# Nanobody variants against the bleomycin resistance protein

The target is the bleomycin resistance protein from Actinomycetota.

Target sequence: MSRLLPELICSNLSSSLAFYRLLGFSIEYERPAERFAYLTRADAHLMLEQPHTHDRLYPQAELVHPYGRGINLTLDVDDVQGLHAAVIAAGHHLSLPLEERWYRRTDDAIGVRQFAVQDPDGYLLRISQNLGTRVAAKE

Starting nanobody, numbered sequentially: QLQLVESGGGLVQAGGSLRLSCTASGSTYIMGWFRQGPGKEREFVAVIIVSDGSTYYVDSVKGRFTISRDNAKNTLYLQMNSLKSEDTAVYYCAAGLSESPSSKQYWGKGTRVTVSS

Here is the predicted structure of the unmutated complex.
Amino acid sequence: MSRLLPELICSNLSSSLAFYRLLGFSIEYERPAERFAYLTRADAHLMLEQPHTHDRLYPQAELVHPYGRGINLTLDVDDVQGLHAAVIAAGHHLSLPLEERWYRRTDDAIGVRQFAVQDPDGYLLRISQNLGTRVAAKE
Amino acid sequence: QLQLVESGGGLVQAGGSLRLSCTASGSTYIMGWFRQGPGKEREFVAVIIVSDGSTYYVDSVKGRFTISRDNAKNTLYLQMNSLKSEDTAVYYCAAGLSESPSSKQYWGKGTRVTVSS
Repeated sequence: MSRLLPELICSNLSSSLAFYRLLGFSIEYERPAERFAYLTRADAHLMLEQPHTHDRLYPQAELVHPYGRGINLTLDVDDVQGLHAAVIAAGHHLSLPLEERWYRRTDDAIGVRQFAVQDPDGYLLRISQNLGTRVAAKE
Repeated sequence: QLQLVESGGGLVQAGGSLRLSCTASGSTYIMGWFRQGPGKEREFVAVIIVSDGSTYYVDSVKGRFTISRDNAKNTLYLQMNSLKSEDTAVYYCAAGLSESPSSKQYWGKGTRVTVSS
């Protein structure tokens, strides 16, 4: 259960919903009159809102594509290759091609297989599969 | 200029089955099915990687739909079982020629599936 919940302002709710459903998100609930949706994928939660008021948000005219500059969101998944295939088949451009990385820690390394894609408004998502740990090779 | 031609759409009662086909005019790296319901954006249904047969499905169709491919015929299939009214859509075949993000994507013209109750 995440204790942090991003709310992403989107320019077109329908387009954003199609993108996040491509990544395996489901609508848990929505408020169509407010152009709002709450999405879940296992333990991952996020909200989408296409605003028509500016009460709690930056005015829409001040948002410039790409949205979410300075943020990367990481989605941990069980099958990154399947999602990669779906994203490629849909024609989305990847900001990071599918790769395998091993990150050194004190006595081991943690492995990931990952790619990065932008949602329709430019929010960067890193889609990552945990490959587990291994004992660092003796040097 | 890869061409993709879908067939097999039609009218079917809820709980029924249909099989969609898509024939590609040349080699592909990846093929998939997308659908667009009335008033909705086009959405992902299923995908297959040609070289190893790996598949991935949107959750709403898991257990009901099966994507497959006949390599000898360059033909992609979607077997749709236990159809529901929410499966009503135009179904599009899609293909990519490589895993490169700059690779061109190809789309068919679509085949309509209508599920009546």

All structures and outcomes here are computed predictions, untested by experiment.

## Trial 1: Y56->A and P101->T

The binder mutations Y56->A and P101->T appear highly detrimental to predicted binding. Originally, Y56 rests against target G82, L83 and A86, while P101 touches target L94 and forms a backbone hydrogen bond with target H93. The variant cannot be placed reliably, and either loss could be responsible. The starting sequence remains the working design, the best so far and the basis for the next trial.

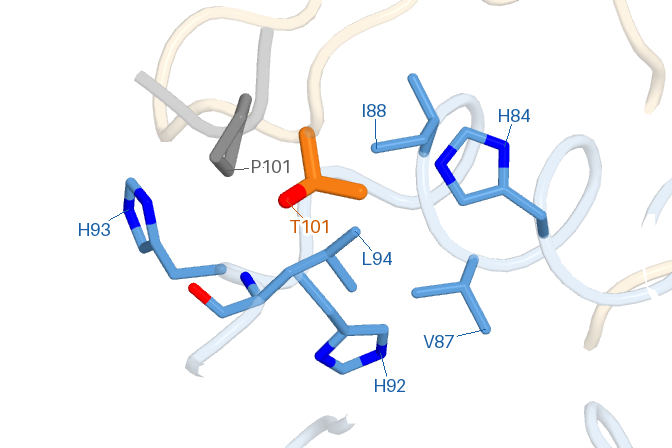
P101->T overlaid on the earlier pose near target I88, H93 and L94, with the old side chain gray, the new orange and target residues blue. Here and below, any dashes link polar atoms that lie close in one sampled model; the discussion ignores those that don't recur across predictions.

## Trial 2: A94->M

Relative to the working design, A94->M makes the nanobody a better predicted binder. Alanine scarcely reaches target A89, whereas methionine packs against it, plausibly filling a gap. Binder Y56 also gains a hydrogen bond to the target's L22 backbone, and binder P101 meets target I88. The mutation is kept.

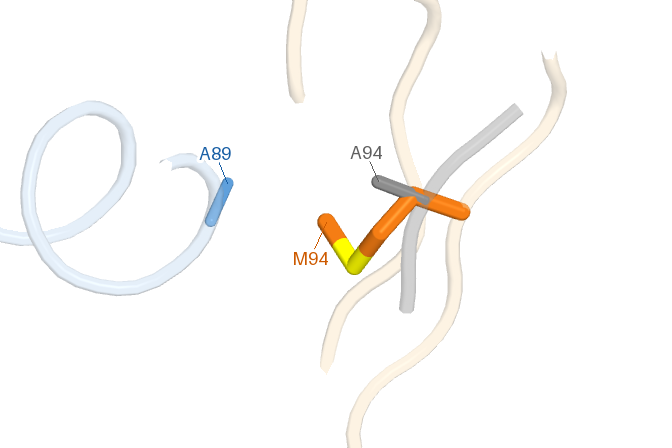
A94->M beside target A89.

## Trial 3: I30->S and M94->A

With I30->S and M94->A, the binder ends up binding far worse in the model. Both mutations shorten side chains that touched the target, at A85 and A89 respectively. Lost hydrophobic contact may explain why no dependable complex emerges. Neither is kept.

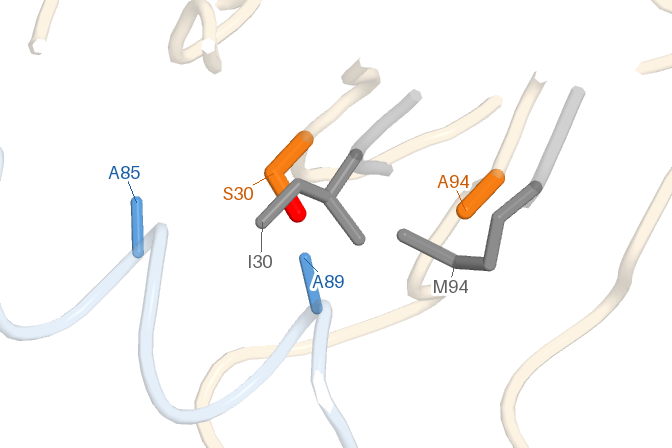
I30->S and M94->A near target A85 and A89.

## Trial 4: V47->F

Under V47->F, predicted binding worsens sharply. Valine lies against target A85, and a phenyl ring probably needs more room than this helix face allows, although the variant's placement is uncertain. Valine stays.

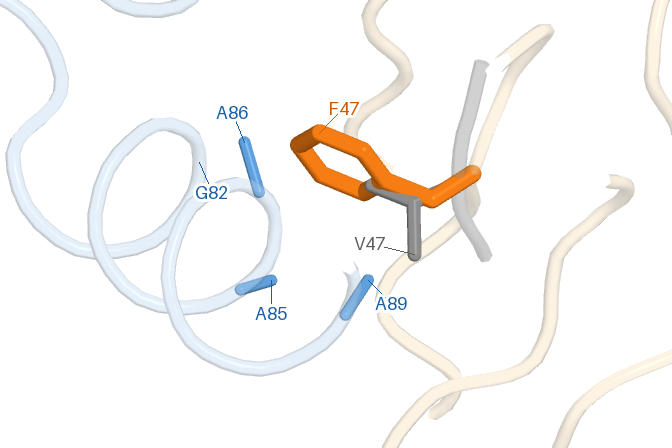
V47->F facing target G82, A85, A86 and A89.

## Trial 5: I30->M and Q105->Y

In silico, I30->M with Q105->Y should greatly lower affinity. Binder I30 touched target A85, and Q105 hydrogen-bonded to the target backbone at I88 and A89. Tyrosine may be unable to reproduce the amide's geometry, but no reliable structure confirms this. Both mutations are dropped.

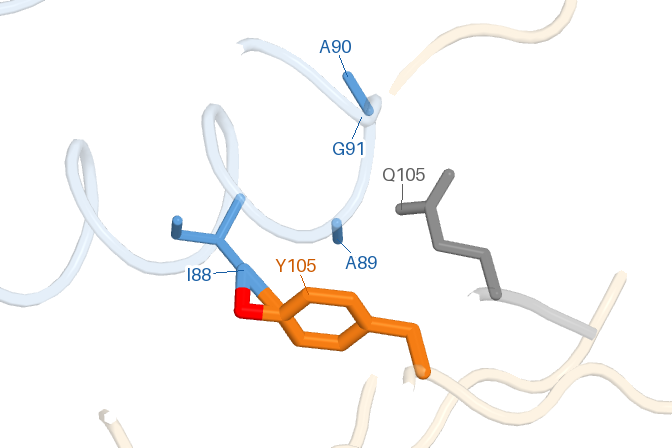
Q105->Y near target I88, A89, A90 and G91.

## Trial 6: Y56->T and Q105->S

Y56->T with Q105->S appears severely detrimental to modelled binding. Both replacements are polar, yet probably too short to preserve the hydrogen bonds to the target backbone at L22, I88 and A89. The tyrosine ring is also lost. No convincing binding mode results, and the working design stands.

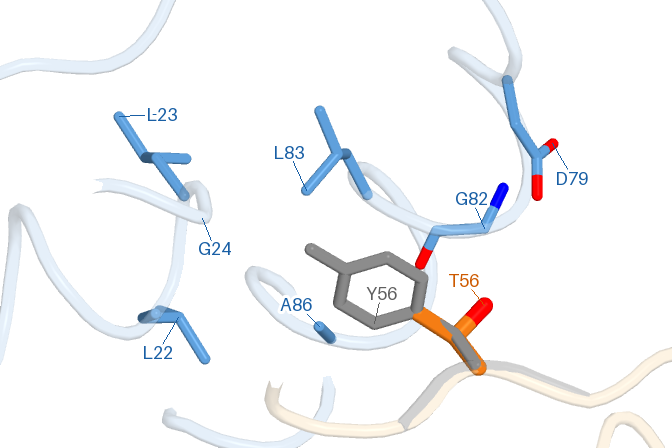
Y56->T overlaid on the earlier pose near target L22, G82, L83 and A86.

## Trial 7: P101->W

Compared with the working design, P101->W gives a roughly equivalent predicted binder. Proline contacts target I88 and L94, and tryptophan contacts target H93 and L94. The position seems to accommodate bulk without profiting from it, so proline stays.

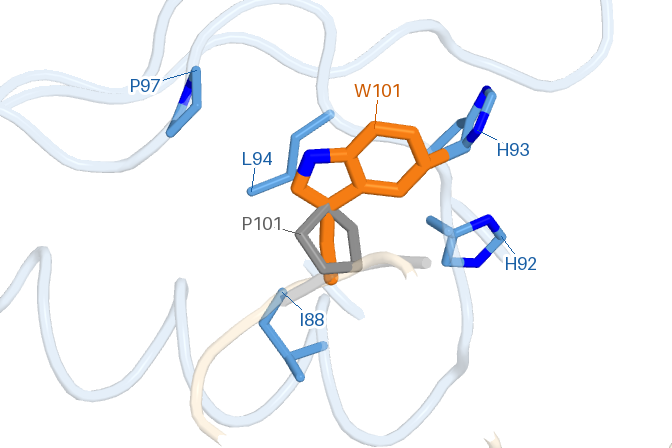
P101->W beside target I88, H93 and L94.

## Trial 8: I30->L, G96->L and Q105->L

As for I30->L, G96->L and Q105->L, the binder ends up with far worse predicted binding. Leucine's side chain cannot supply the hydrogen bonds of Q105, and it adds bulk where G96 had no stable target contact. The contact between binder position 30 and target A85 may also change. The variant's orientation is unresolved, and it is set aside.

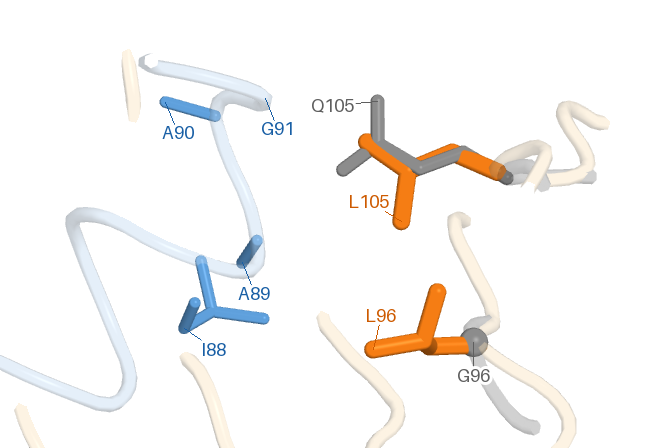
Q105->L and G96->L overlaid on the earlier pose near target I88 through G91.

## Trial 9: M94->R, P101->V and Q105->F

When M94->R, P101->V and Q105->F are combined, computed binding worsens. Arginine brings charge where methionine met nonpolar target A89, valine replaces the proline against target I88 and L94, and phenylalanine lacks glutamine's hydrogen-bonding amide. Any of these could contribute, and the new contacts cannot be assigned. None is retained.

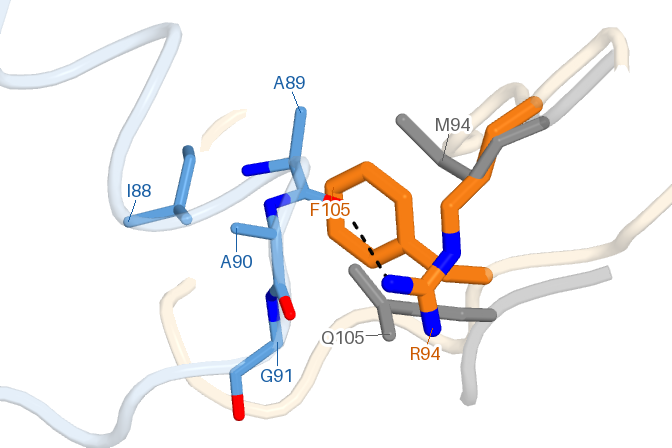
Q105->F and M94->R near target I88 through G91.

## Trial 10: I30->L and G96->V

In silico, I30->L with G96->V should raise affinity. Leucine keeps the contact with target A85 and adds I88 and A89, while valine reaches target I88. Broader hydrophobic coverage seems to outweigh the losses: binder E41 leaves target S14, and binder P101 and Q105 lose their packing and hydrogen bond, respectively, at target I88.

Both mutations enter the working design, their separate contributions unknown. Since L30 is tolerated here, trial 8 more likely suffers from its other mutations.

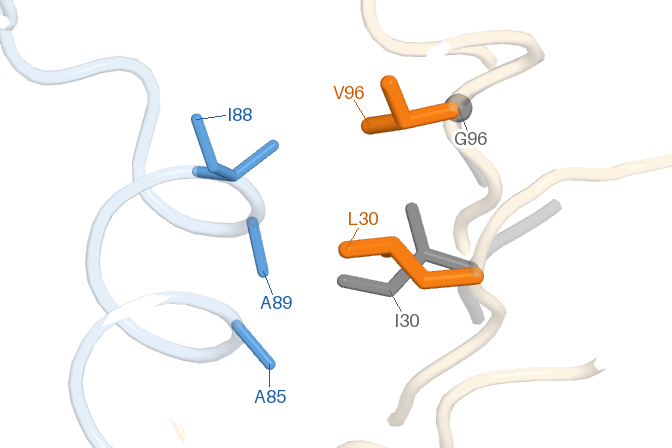
I30->L and G96->V against target A85, I88 and A89.

## Trial 11: M94->F

M94->F appears strongly detrimental to predicted binding. The ring still touches target A89, but binder L30 loses target I88 and A89. Binder Q105 shifts its hydrogen bond from target A89 to I88, and binder I49 gains target Q81. The rigid ring may nudge the helix out of its close fit. Methionine stays.

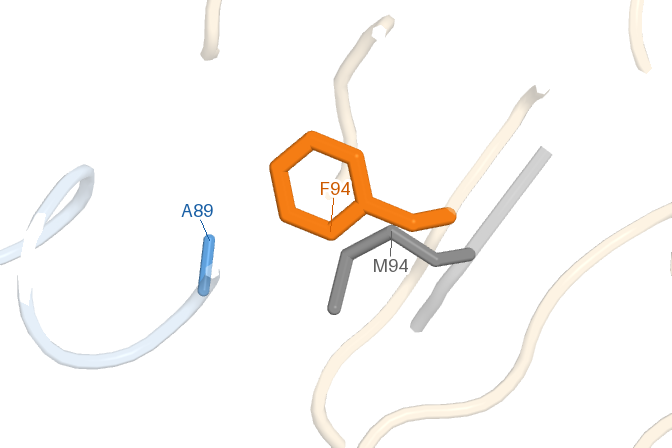
M94->F beside target A89.

## Trial 12: V47->N and Q105->E

Relative to the working design, V47->N and Q105->E make a much poorer predicted binder, with no trustworthy placement. Asparagine puts a polar group where valine met target A85. Glutamate, unlike glutamine, normally cannot donate a side-chain hydrogen bond to the target's A89 backbone. Either could be costly, and both are discarded.

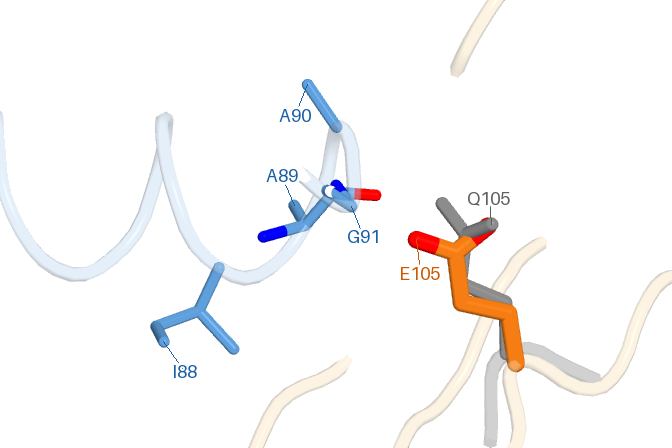
Q105->E overlaid on the earlier pose near target I88 through G91.

## Trial 13: I49->Y

With I49->Y, the binder ends up binding far worse in the model. Tyrosine retains isoleucine's contact with target A85, adds Q81 and hydrogen-bonds to target H84. These contacts do not explain the decline. Isoleucine stays.

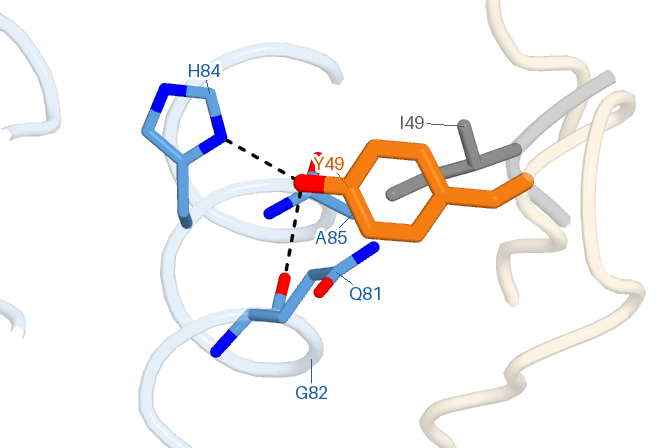
I49->Y beside target Q81, H84 and A85.

## Trial 14: L30->V and D52->Q

Under L30->V and D52->Q, predicted binding holds about level. Valine keeps target A85 but loses I88 and A89, and glutamine only grazes target Q81, where aspartate had no lasting contact. New packing of binder V47 on target A86 and binder I49 on target Q81 may compensate. The working design is unchanged.

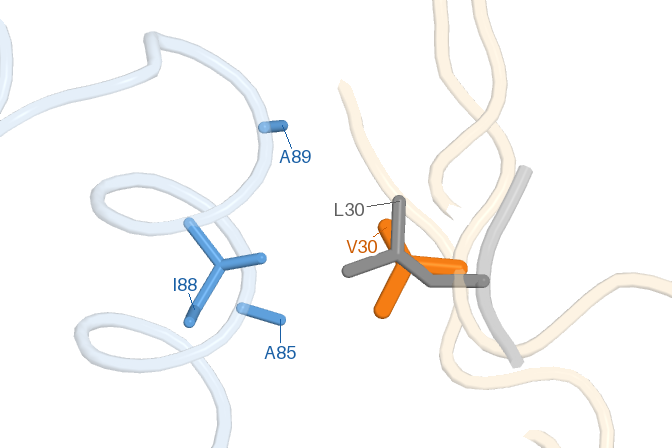
L30->V near target A85, I88 and A89.

## Trial 15: V47->A and V96->A

In silico, V47->A with V96->A should lower affinity substantially. The valines rested on target A85 and I88, respectively, and alanines probably leave those surfaces poorly covered. No well-defined complex is predicted, and both valines stay.

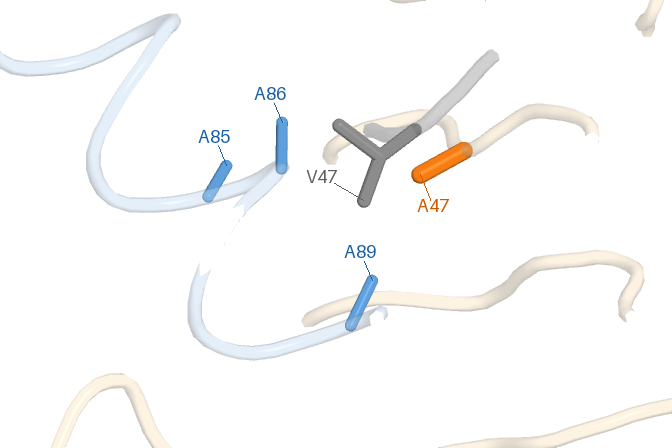
V47->A facing target A85, A86 and A89.

## Trial 16: L30->I, M94->A and E99->P

Together, L30->I, M94->A and E99->P appear beneficial to predicted binding. Binder positions 30 and 94 both lose target A89, though isoleucine retains target A85 and I88. Proline, like glutamate, merely brushes target I88. Elsewhere, binder E41 and V47 gain target S14 and A86, respectively, and binder E43 forms a salt bridge with target R21.

Contacts at the mutated positions do not explain the improvement. Proline may stiffen its loop favorably, but it is not tested alone. All three mutations are carried forward.

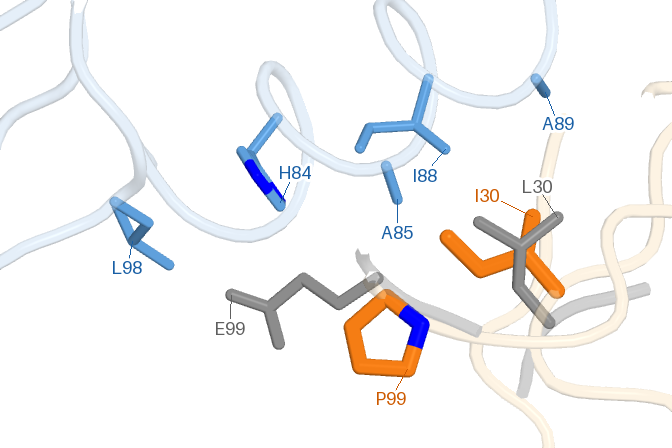
L30->I and E99->P near target A85, I88 and A89.

## Trial 17: V47->H

Against the working design, V47->H yields a far poorer predicted binder. Valine contacts target A85 and A86, whereas the histidine variant finds no reliable fit. Its ring is probably too large and polar for these alanines. Valine is retained.

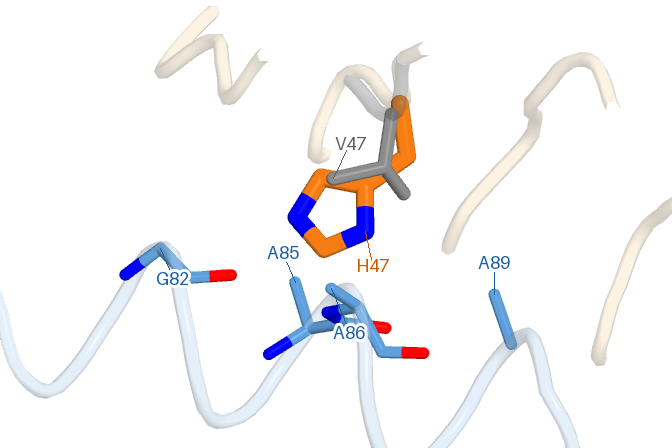
V47->H overlaid on the earlier pose near target G82, A85, A86 and A89.

## Trial 18: V96->Y, P99->F and Q105->L

As for V96->Y, P99->F and Q105->L, modelled binding ends up far worse. Two aromatic rings may crowd target I88, and leucine replaces a glutamine that touched target G91 and hydrogen-bonded to the backbone of target A89 and A90. The resulting geometry is uncertain, and the working design stands.

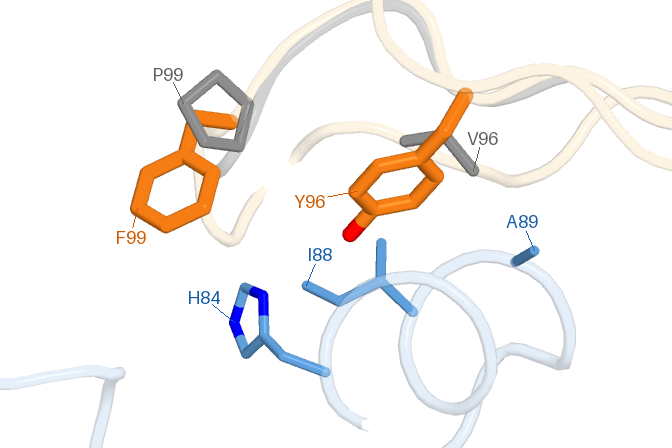
P99->F and V96->Y overlaid on the earlier pose near target H84, I88 and A89.

## The resulting design and the target's preferences

The best design of the series is that of trial 16. It differs from the start only by G96->V and E99->P, yet is predicted to bind far better, with a confidently modelled interface.

Final sequence: QLQLVESGGGLVQAGGSLRLSCTASGSTYIMGWFRQGPGKEREFVAVIIVSDGSTYYVDSVKGRFTISRDNAKNTLYLQMNSLKSEDTAVYYCAAVLSPSPSSKQYWGKGTRVTVSS

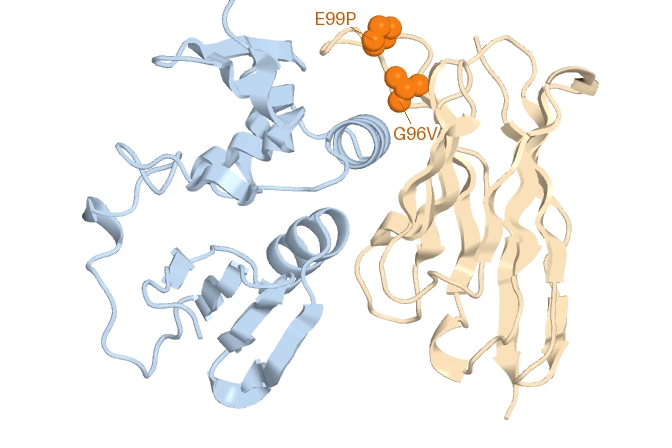
The final complex, with the target pale blue, the binder pale orange and the side chains of G96->V and E99->P as orange spheres.

The predictions favor compact hydrophobic side chains against the target's alanine-rich helix. Binder I30, V47, I49 and V96 together cover target A85, A86 and I88, with leucine or valine also tolerated at position 30. Binder F34 and F44, never varied, extend the packing to target A89, A90 and L22. Proline at binder position 99 accompanies the best result, while methionine at 94 helps in one setting but is dispensable in another.

Around this core, the predictions favor keeping binder Y56 and Q105, which hydrogen-bond to the target backbone, although neither is mutated alone. Binder E41 contacts target S14 and S15, and acidic E43 pairs with target R21.

The predictions disfavor smaller, polar or aromatic replacements for binder V47, tyrosine at 49 and phenylalanine at 94. Large residues at 96 also fare poorly, though only combinations test them. Overall, a close fit to the helix appears to matter more than added bulk or extra contacts.